# Mutating a nanobody against a DUF4363 family protein

The target is a DUF4363 family protein from Bacillota: MKKELIAGTLLILLLAASYYNVYWLDRFVGELEDEVILSRACMEAGQFTDAEASLRRAIDRWIAADGYTHIFIRHSEIDSATDAFYDLLSDVKARDTESAVGSTEKVMAHLQGLVGMERPTLGSIF

The starting nanobody, numbered sequentially along its chain, is: EVQLQASGGGFVQPGGSLRLSCAASGYTVSDYATGWFRQAPGKEREFVSAIMSDTDGTTYYADSVKGRFTISRDNSKNTVYLQMNSLRAEDTATYYCAPAGRGYYQGPDGFLDYWGQGTQVTVSS

A model of the two together, with the target as the first chain:
């Protein structure tokens, strides 16, 4: 009886923690995507300083979360996403709007891959 | 369907103030980034300000408006505001609010057109 109560409590805690982790990751990735997309919008408007600032904020958030993301995500996927971020930063700093289109898509693909399921309910809300 | 209605524009003297409103329906302003953009006749659209979807509502401003404009969000009214102070003739433009987030990004093709009619701000003596 006491062991079953302890096991039930642990299961509830694990389910709650798992739910929070999925929610956190979805929100975190969405925030990164929004900043990357703002960077692209600024570049298309000719505002390269603002574009760089937005992208650097996304990169800083990505780097700051490194310890936490390694819990959920394979090391190679983290490295690939980081490389894509810096490739995009290089295009933004060079004011190369044309190359930045492709580099933005690479970053977006990596970020969406981290979520894994693309949250179909978000798509259906629109 | 998603709709953003910009309002609050008008005529104002240099040094004056205006508060623009962007009322959203079909999406939640706390869940997605929302931006203000402006376009003067014969010029390309330029970024003015954005408020991010993060919990703290991180804000960005173009260098030309820093210290003069303040973006804010009222989640209970699903509305984003742009408080414009110390207006100058160079701020004259049509102001648009638009979703700045992933829901309206079309990849290489750019963004869906949610610019709507905008609101005219004219700063002249």
């Amino acid at each position: 009886m006491k062991k079953e109560l302890i096991a039930g409590t642990l299961l509830i805690l694990l389910l709650a923690a798992s739910y929070y982790n999925v929610y956190w990751l979805d929100r975190f990735v969405g925030e990164l995507e929004d900043e990357v997309i703002l960077s692209r919008a600024c570049m298309e408007a000719g505002q390269f300083t603002d574009a760089e600032a937005s992208l650097r904020r996304a990169i800083d958030r990505w780097i700051a979360a490194d310890g936490y993301t390694h819990i959920f995500i394979r090391h190679s996927e983290i490295d690939s996403a980081t490389d894509a971020f810096y490739d995009l930063l290089s295009d933004v700093k060079a004011r190369d709007t044309e190359s930045a289109v492709g580099s933005t898509e690479k970053v977006m693909a990596h970020l969406q891959g981290l979520v894994g399921m693309e949250r179909p309910t978000l798509g259906s809300i629109f | 369907e998603v709709q953003l209605q910009a309002s609050g524009g008008g005529f104002v003297q240099p040094g004056g103030s205006l508060r623009l409103s962007c009322a959203a329906s079909g999406y939640t302003v706390s869940d997605y980034a929302t931006g203000w953009f402006r376009q003067a006749p014969g010029k390309e659209r330029e970024f003015v300000s954005a408020i991010m979807s993060d919990t703290d509502g991180t804000t960005y401003y173009a260098d030309s408006v820093k210290g003069r404009f303040t973006i804010s969000r009222d989640n209970s009214k699903n509305t984003v505001y742009l408080q414009m102070n110390s207006l100058r003739a160079e701020d004259t433009a049509t102001y648009y609010c638009a979703p700045a987030g992933r829901g309206y990004y079309q990849g290489p093709d750019g963004f869906l057109d949610y610019w709507g009619q905008g609101t005219q701000v004219t700063v002249s003596s």

All structures and changes in binding here are computed predictions, unconfirmed by measurement.

## 1. What do S53R and A100L do to the starting nanobody?

Together they are predicted to be helpful. In CDR2, S53 hydrogen-bonds to target D34. The longer, positive arginine makes a salt bridge there and also reaches the backbone of target G30. In CDR3, L100 only grazes the target, as alanine did. The charge pairing is a plausible cause, though neither mutation is tested alone. This design becomes the parent, the base for further mutation.

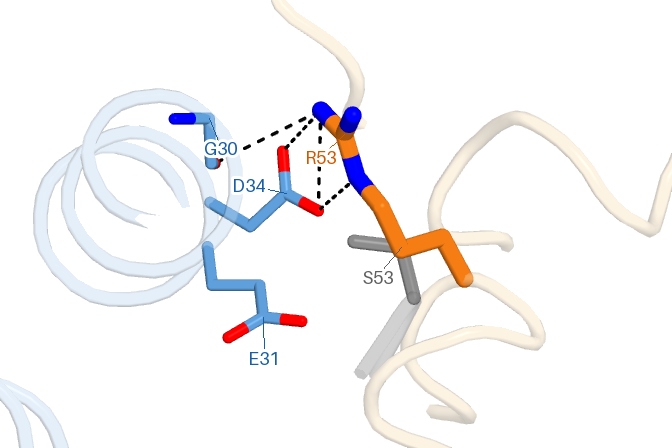
S53R beside target G30, E31 and D34, with the old side chain gray, the new one orange and target residues blue. These views use one predicted model apiece and draw its polar contacts as dashes; the text follows the consensus of the predictions, so the two can differ.

## 2. How do T55S and D56Y in CDR2 compare with the parent?

The pair is predicted to be harmless but no improvement, so the parent stays. S55 loses threonine's hydrogen bond to target E31. Y56 gives up a salt bridge with target R61, but also removes a negative charge near target E35. These effects may roughly cancel.

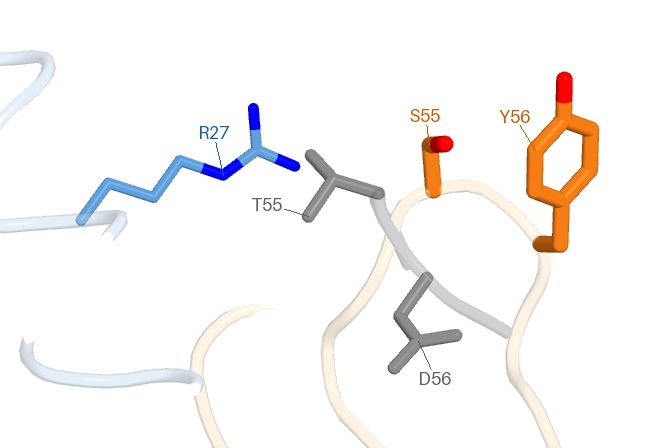
T55S and D56Y near target R27, with the old binder laid onto the new pose.

## 3. What follows from A50R, D56S and G107S?

This variant is a far poorer predicted binder and is dropped. It cannot be placed reliably on the target, so its contacts are unknown. In the parent, the small A50 of CDR2 rests against target L38. A long, charged arginine may fit badly there, but the other mutations could also contribute.

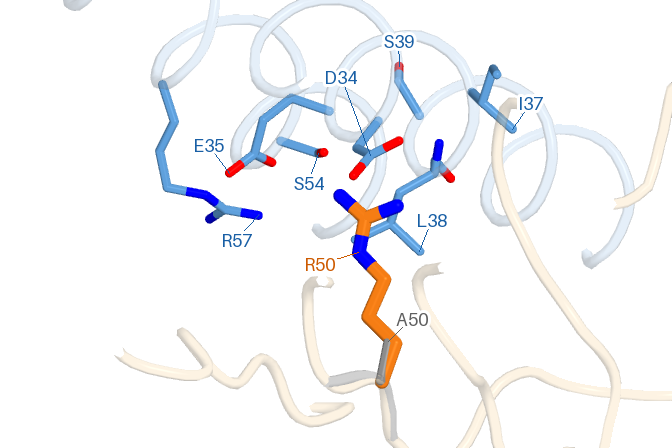
A50R laid onto the parent's pose, among target D34, E35, I37, L38, S39, S54 and R57.

## 4. Does G110L in CDR3 make a difference?

G110L is predicted to be neutral, and the parent is retained. Glycine only brushes target R40, and leucine finds no lasting partner. A larger hydrophobic side chain presumably offers little without a surface to lie against.

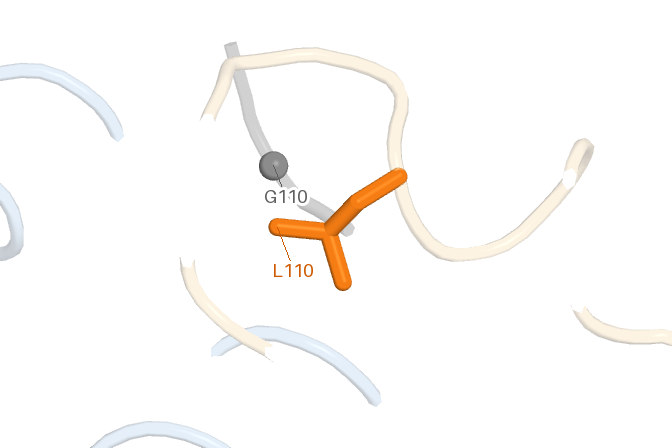
G110L, with the old binder laid onto the new pose and no target residue close enough to draw.

## 5. What happens with L100F, Y105N and G107P in CDR3?

The three give a better predicted binder, which becomes the parent. Where leucine made only glancing contact, F100 lies against target D34, I37 and L38. The other two mutations give up hydrogen bonds to target R40, and the tyrosine's contacts with target I37 and E105 go too. The binder shifts, and its framework Y60 and D63 gain hydrogen bonds to target R61 and D50, respectively. Fuller packing and the new pose may outweigh the losses.

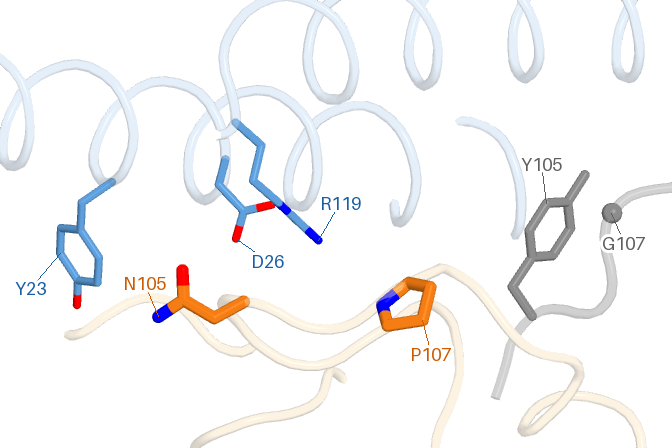
Y105N and G107P with target Y23, D26 and R119, the old binder laid onto the new pose.

## 6. How does the design respond to T55Q, Y104R and Q106E?

The combination is predicted to be harmful and is set aside. In CDR3, the ring of Y104 lay against target R27, whereas R104 holds no contact, perhaps because two positive side chains pair poorly. Neither Q55 nor E106 engages the target to compensate.

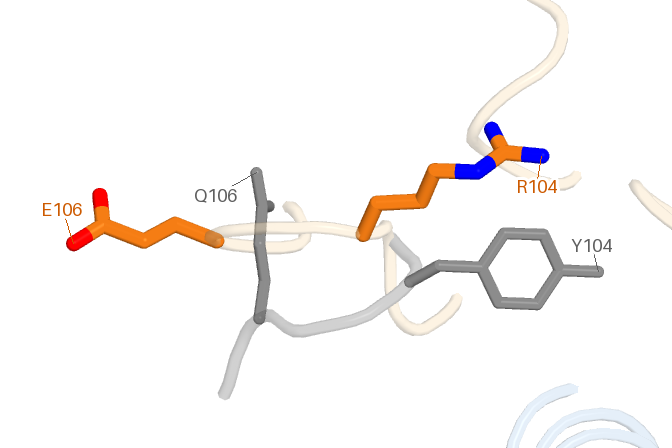
Y104R and Q106E, with the old binder laid onto the new pose and no target residue within drawing range.

## 7. What comes of N105G and P108S in CDR3?

This pair is superior by the score and is carried forward. N105 only skimmed target R119, while G105 hydrogen-bonds through its backbone to target D26 and R119. S108 settles against target Q112, where proline had no stable contact. Both mutations allow more backbone freedom, which may help the loop meet this part of the target.

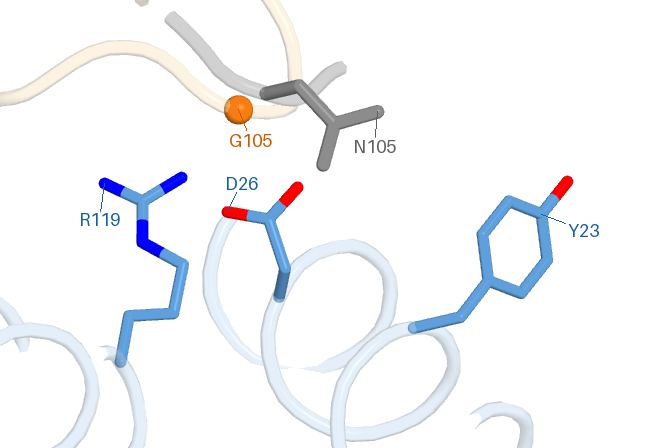
N105G beside target Y23, D26 and R119.

## 8. Where do A33I, G101N and F111M lead?

They are predicted to be very harmful, and the parent stands. In CDR1, I33 touches target I37 as well as D34, but in CDR3, N101 makes little contact and M111 loses phenylalanine's packing on target I37. The pose shifts, and framework hydrogen bonds to target Q47 and D50 disappear. A branched hydrophobic residue may be too bulky beside target D34, although its effect is not isolated.

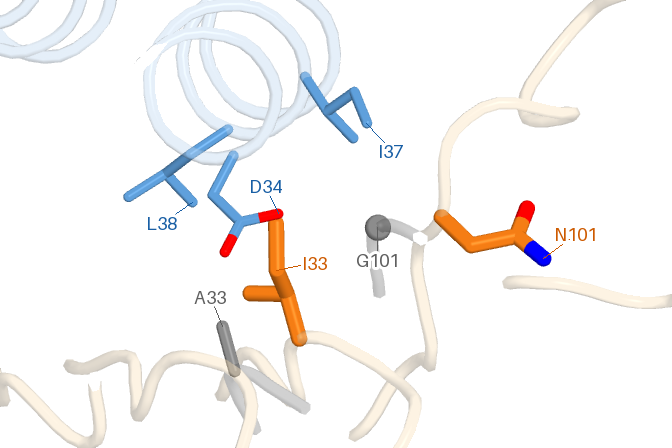
A33I and G101N beside target D34, I37 and L38.

## 9. What is the effect of T58S with F100L?

The result is a poorer predicted binder and is not kept. S58 in CDR2 comes just within reach of target R61. Phenylalanine's packing on target D34 and I37 gives way to light leucine contacts with I37 and L38. The binder's E46 and D63 also lose contacts, suggesting a change in how the framework sits.

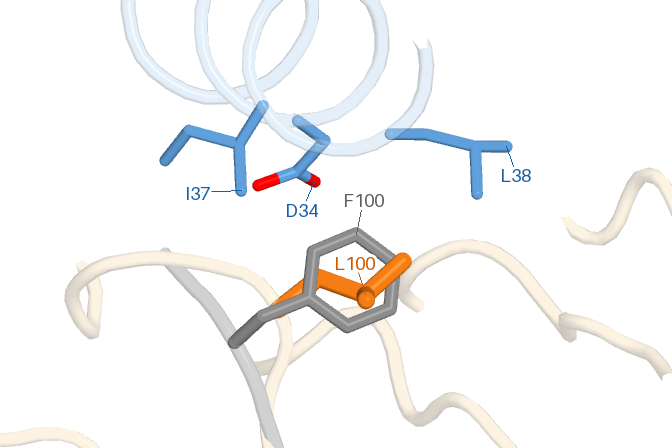
F100L beside target D34, I37 and L38.

## 10. How do F100L, Y104F and Q106Y fare together?

The trio is far inferior by the score and is discarded. L100 keeps target I37 but loses D34, and F104 leaves target R27. Y106 trades a backbone hydrogen bond to target R119 for packing on target I37, R40 and M108. The pose shifts, and binder G105 loses its bond to target D26. The new aromatic contacts may draw CDR3 away from a more useful arrangement.

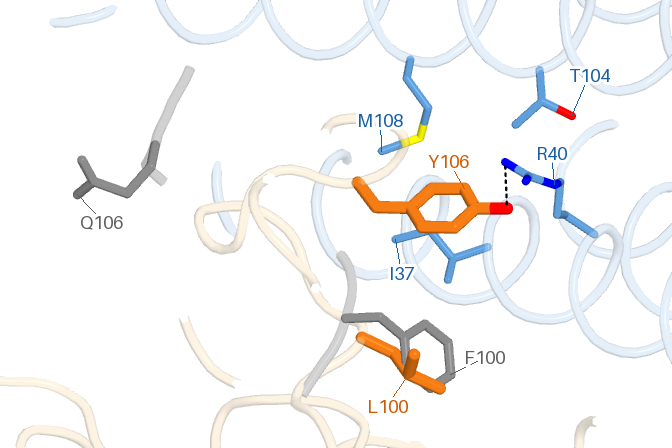
Q106Y and F100L with target I37, R40, T104 and M108, the old binder laid onto the new pose.

## 11. What does F100L do alone?

F100L is predicted to be strongly harmful, so the parent keeps phenylalanine. Leucine lies against target I37 and L38 instead of D34 and I37. As in round 9, binder E46 loses target Q47 and binder D63 loses its hydrogen bond to target D50. This round isolates position 100: in this parent, the larger ring seems to support the seating of the whole binder.

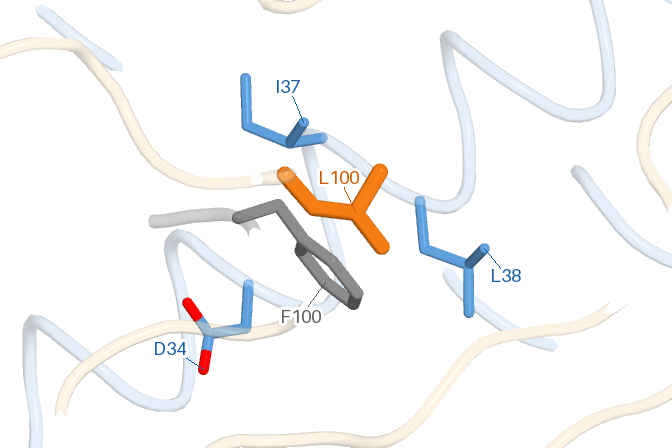
F100L with target D34, I37 and L38.

## 12. What changes with R53Y, Q106D and P107E?

These mutations make a poorer predicted binder and are left behind. Neutral Y53 cannot replace arginine's salt bridge with target D34 and only skims the helix. D106 and E107 find no partners, while binder Y104 and G105 lose their holds on target R27 and D26. Removing a positive charge and adding two negative ones may suit this acid-rich helix poorly.

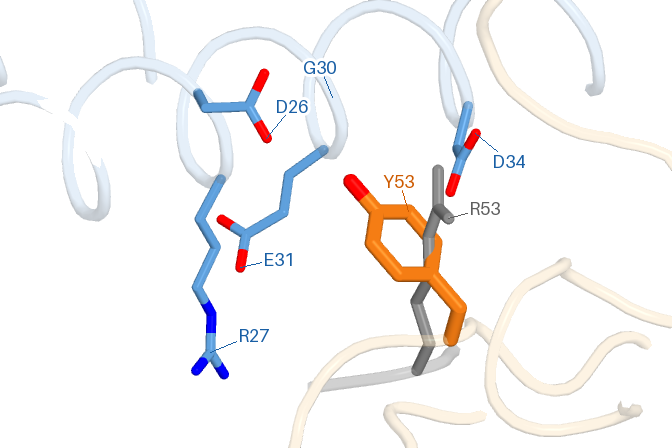
R53Y beside target D26, R27, G30, E31 and D34.

## 13. How do Y104E and F111L affect the design?

The pair is inferior by the score, leaving the parent unchanged. E104 only brushes target Y23 and R27, forming no salt bridge despite its opposite charge to the arginine. L111 loses the contact with target I37. Both mutations remove a ring that lay against the target, a likely source of the cost.

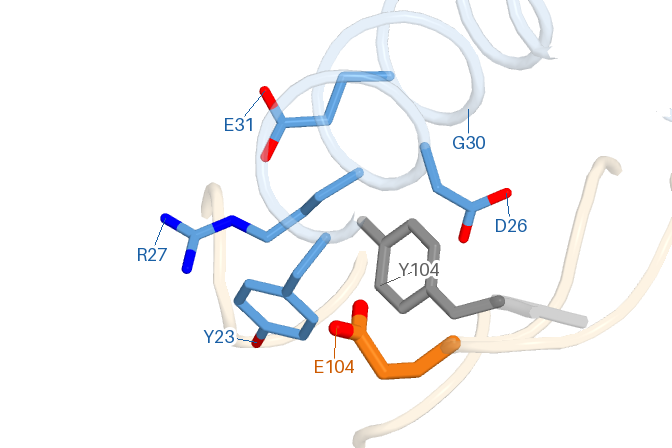
Y104E beside target Y23, D26, R27, G30 and E31.

## 14. What does A33S do in CDR1?

A33S is predicted to be helpful and joins the parent. Alanine simply rested against target D34, whereas serine adds a hydroxyl that hydrogen-bonds to it with little extra bulk. The gain belongs to this one mutation, probably through that bond, even though binder E46 loses contact with target Q47.

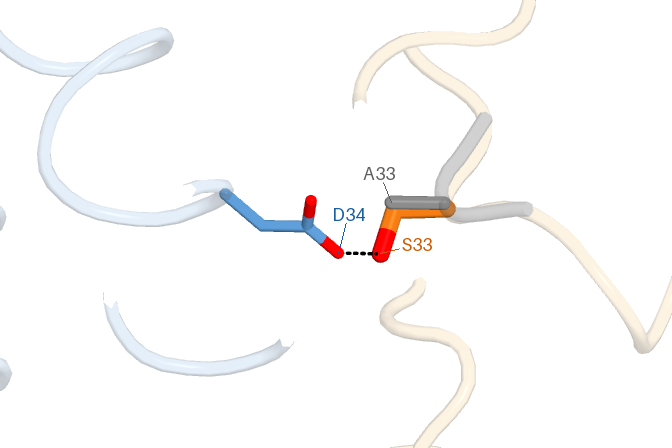
A33S beside target D34.

## 15. What results from combining A50V, T58S and F100L?

The combination is a better predicted binder and becomes the parent. V50 presses against target L38, which alanine hardly reached, and framework F37 joins it. S58 has no stable contact, and L100 keeps target D34 but loses I37. Binder Y60 lets go of target E35.

T58S with F100L was unfavorable in round 9, but V50 and S33 are now present. Valine may supply packing that makes the smaller residue at 100 acceptable. This does not show that leucine itself helps.

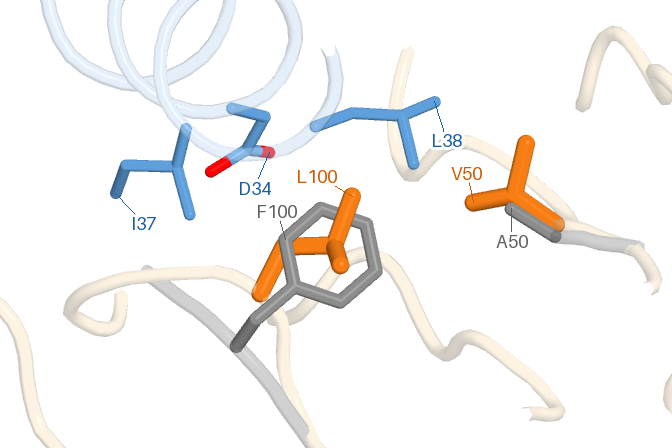
F100L and A50V beside target D34, I37 and L38.

## 16. How do Y104E and G105R perform in CDR3?

They are predicted to be harmful and are not adopted. R105 forms a salt bridge with target D26 in place of glycine's backbone hydrogen bond. However, E104 loses tyrosine's packing on target R27 and E31 and its hydrogen bond to E31. Binder R102 also loses its salt bridge with target E33. The new charge pair apparently cannot repay these losses.

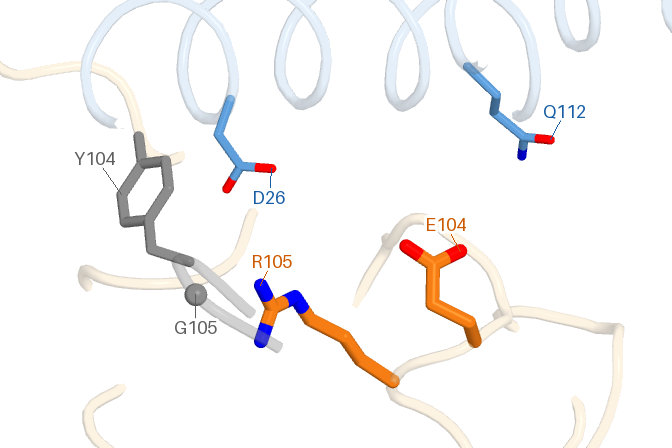
G105R and Y104E with target D26 and Q112, the old binder laid onto the new pose.

## What this target wants from a binder

The best design overall comes from round 15: EVQLQASGGGFVQPGGSLRLSCAASGYTVSDYSTGWFRQAPGKEREFVSVIMRDTDGSTYYADSVKGRFTISRDNSKNTVYLQMNSLRAEDTATYYCAPLGRGYGQPSDGFLDYWGQGTQVTVSS

It carries A33S, A50V, S53R, T58S, A100L, Y105G, G107P and P108S. It is a far better predicted binder than the start, with a confidently modelled interface.

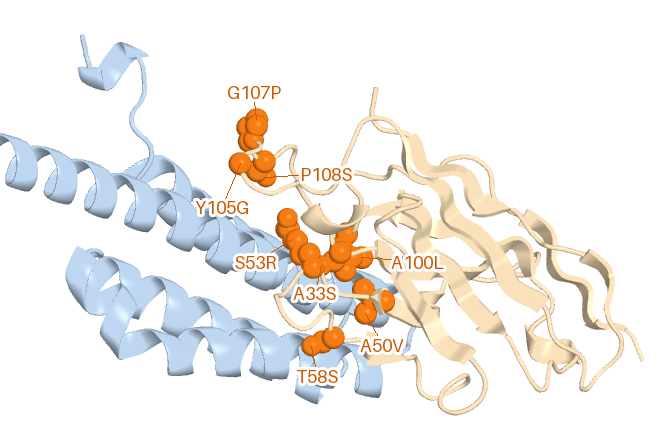
The final complex, with the target pale blue, the binder pale orange and side chains that differ from the start as orange spheres.

The predictions favor hydrogen-bond donors and positive charges facing the target's acidic helix. On the binder, that means a small serine at 33 and arginine at 53 for target D34, and R102 for target D26 and E33. Target L38 is best met by hydrophobic side chains, here binder F37, F47 and V50. Binder position 100 also favors a hydrophobic residue, with its size depending on context: phenylalanine beats leucine alongside A33 and A50, while leucine serves alongside S33 and V50.

Further along CDR3, the predictions favor tyrosine at 104 against target R27 and E31, glycine at 105 for a backbone bond to target D26, and serine at 108 beside target Q112. They disfavor designs with charge at 104, isoleucine at 33, arginine at 50, acids at 106 and 107, or the loss of R53 or F111, though each of these is seen only together with other mutations.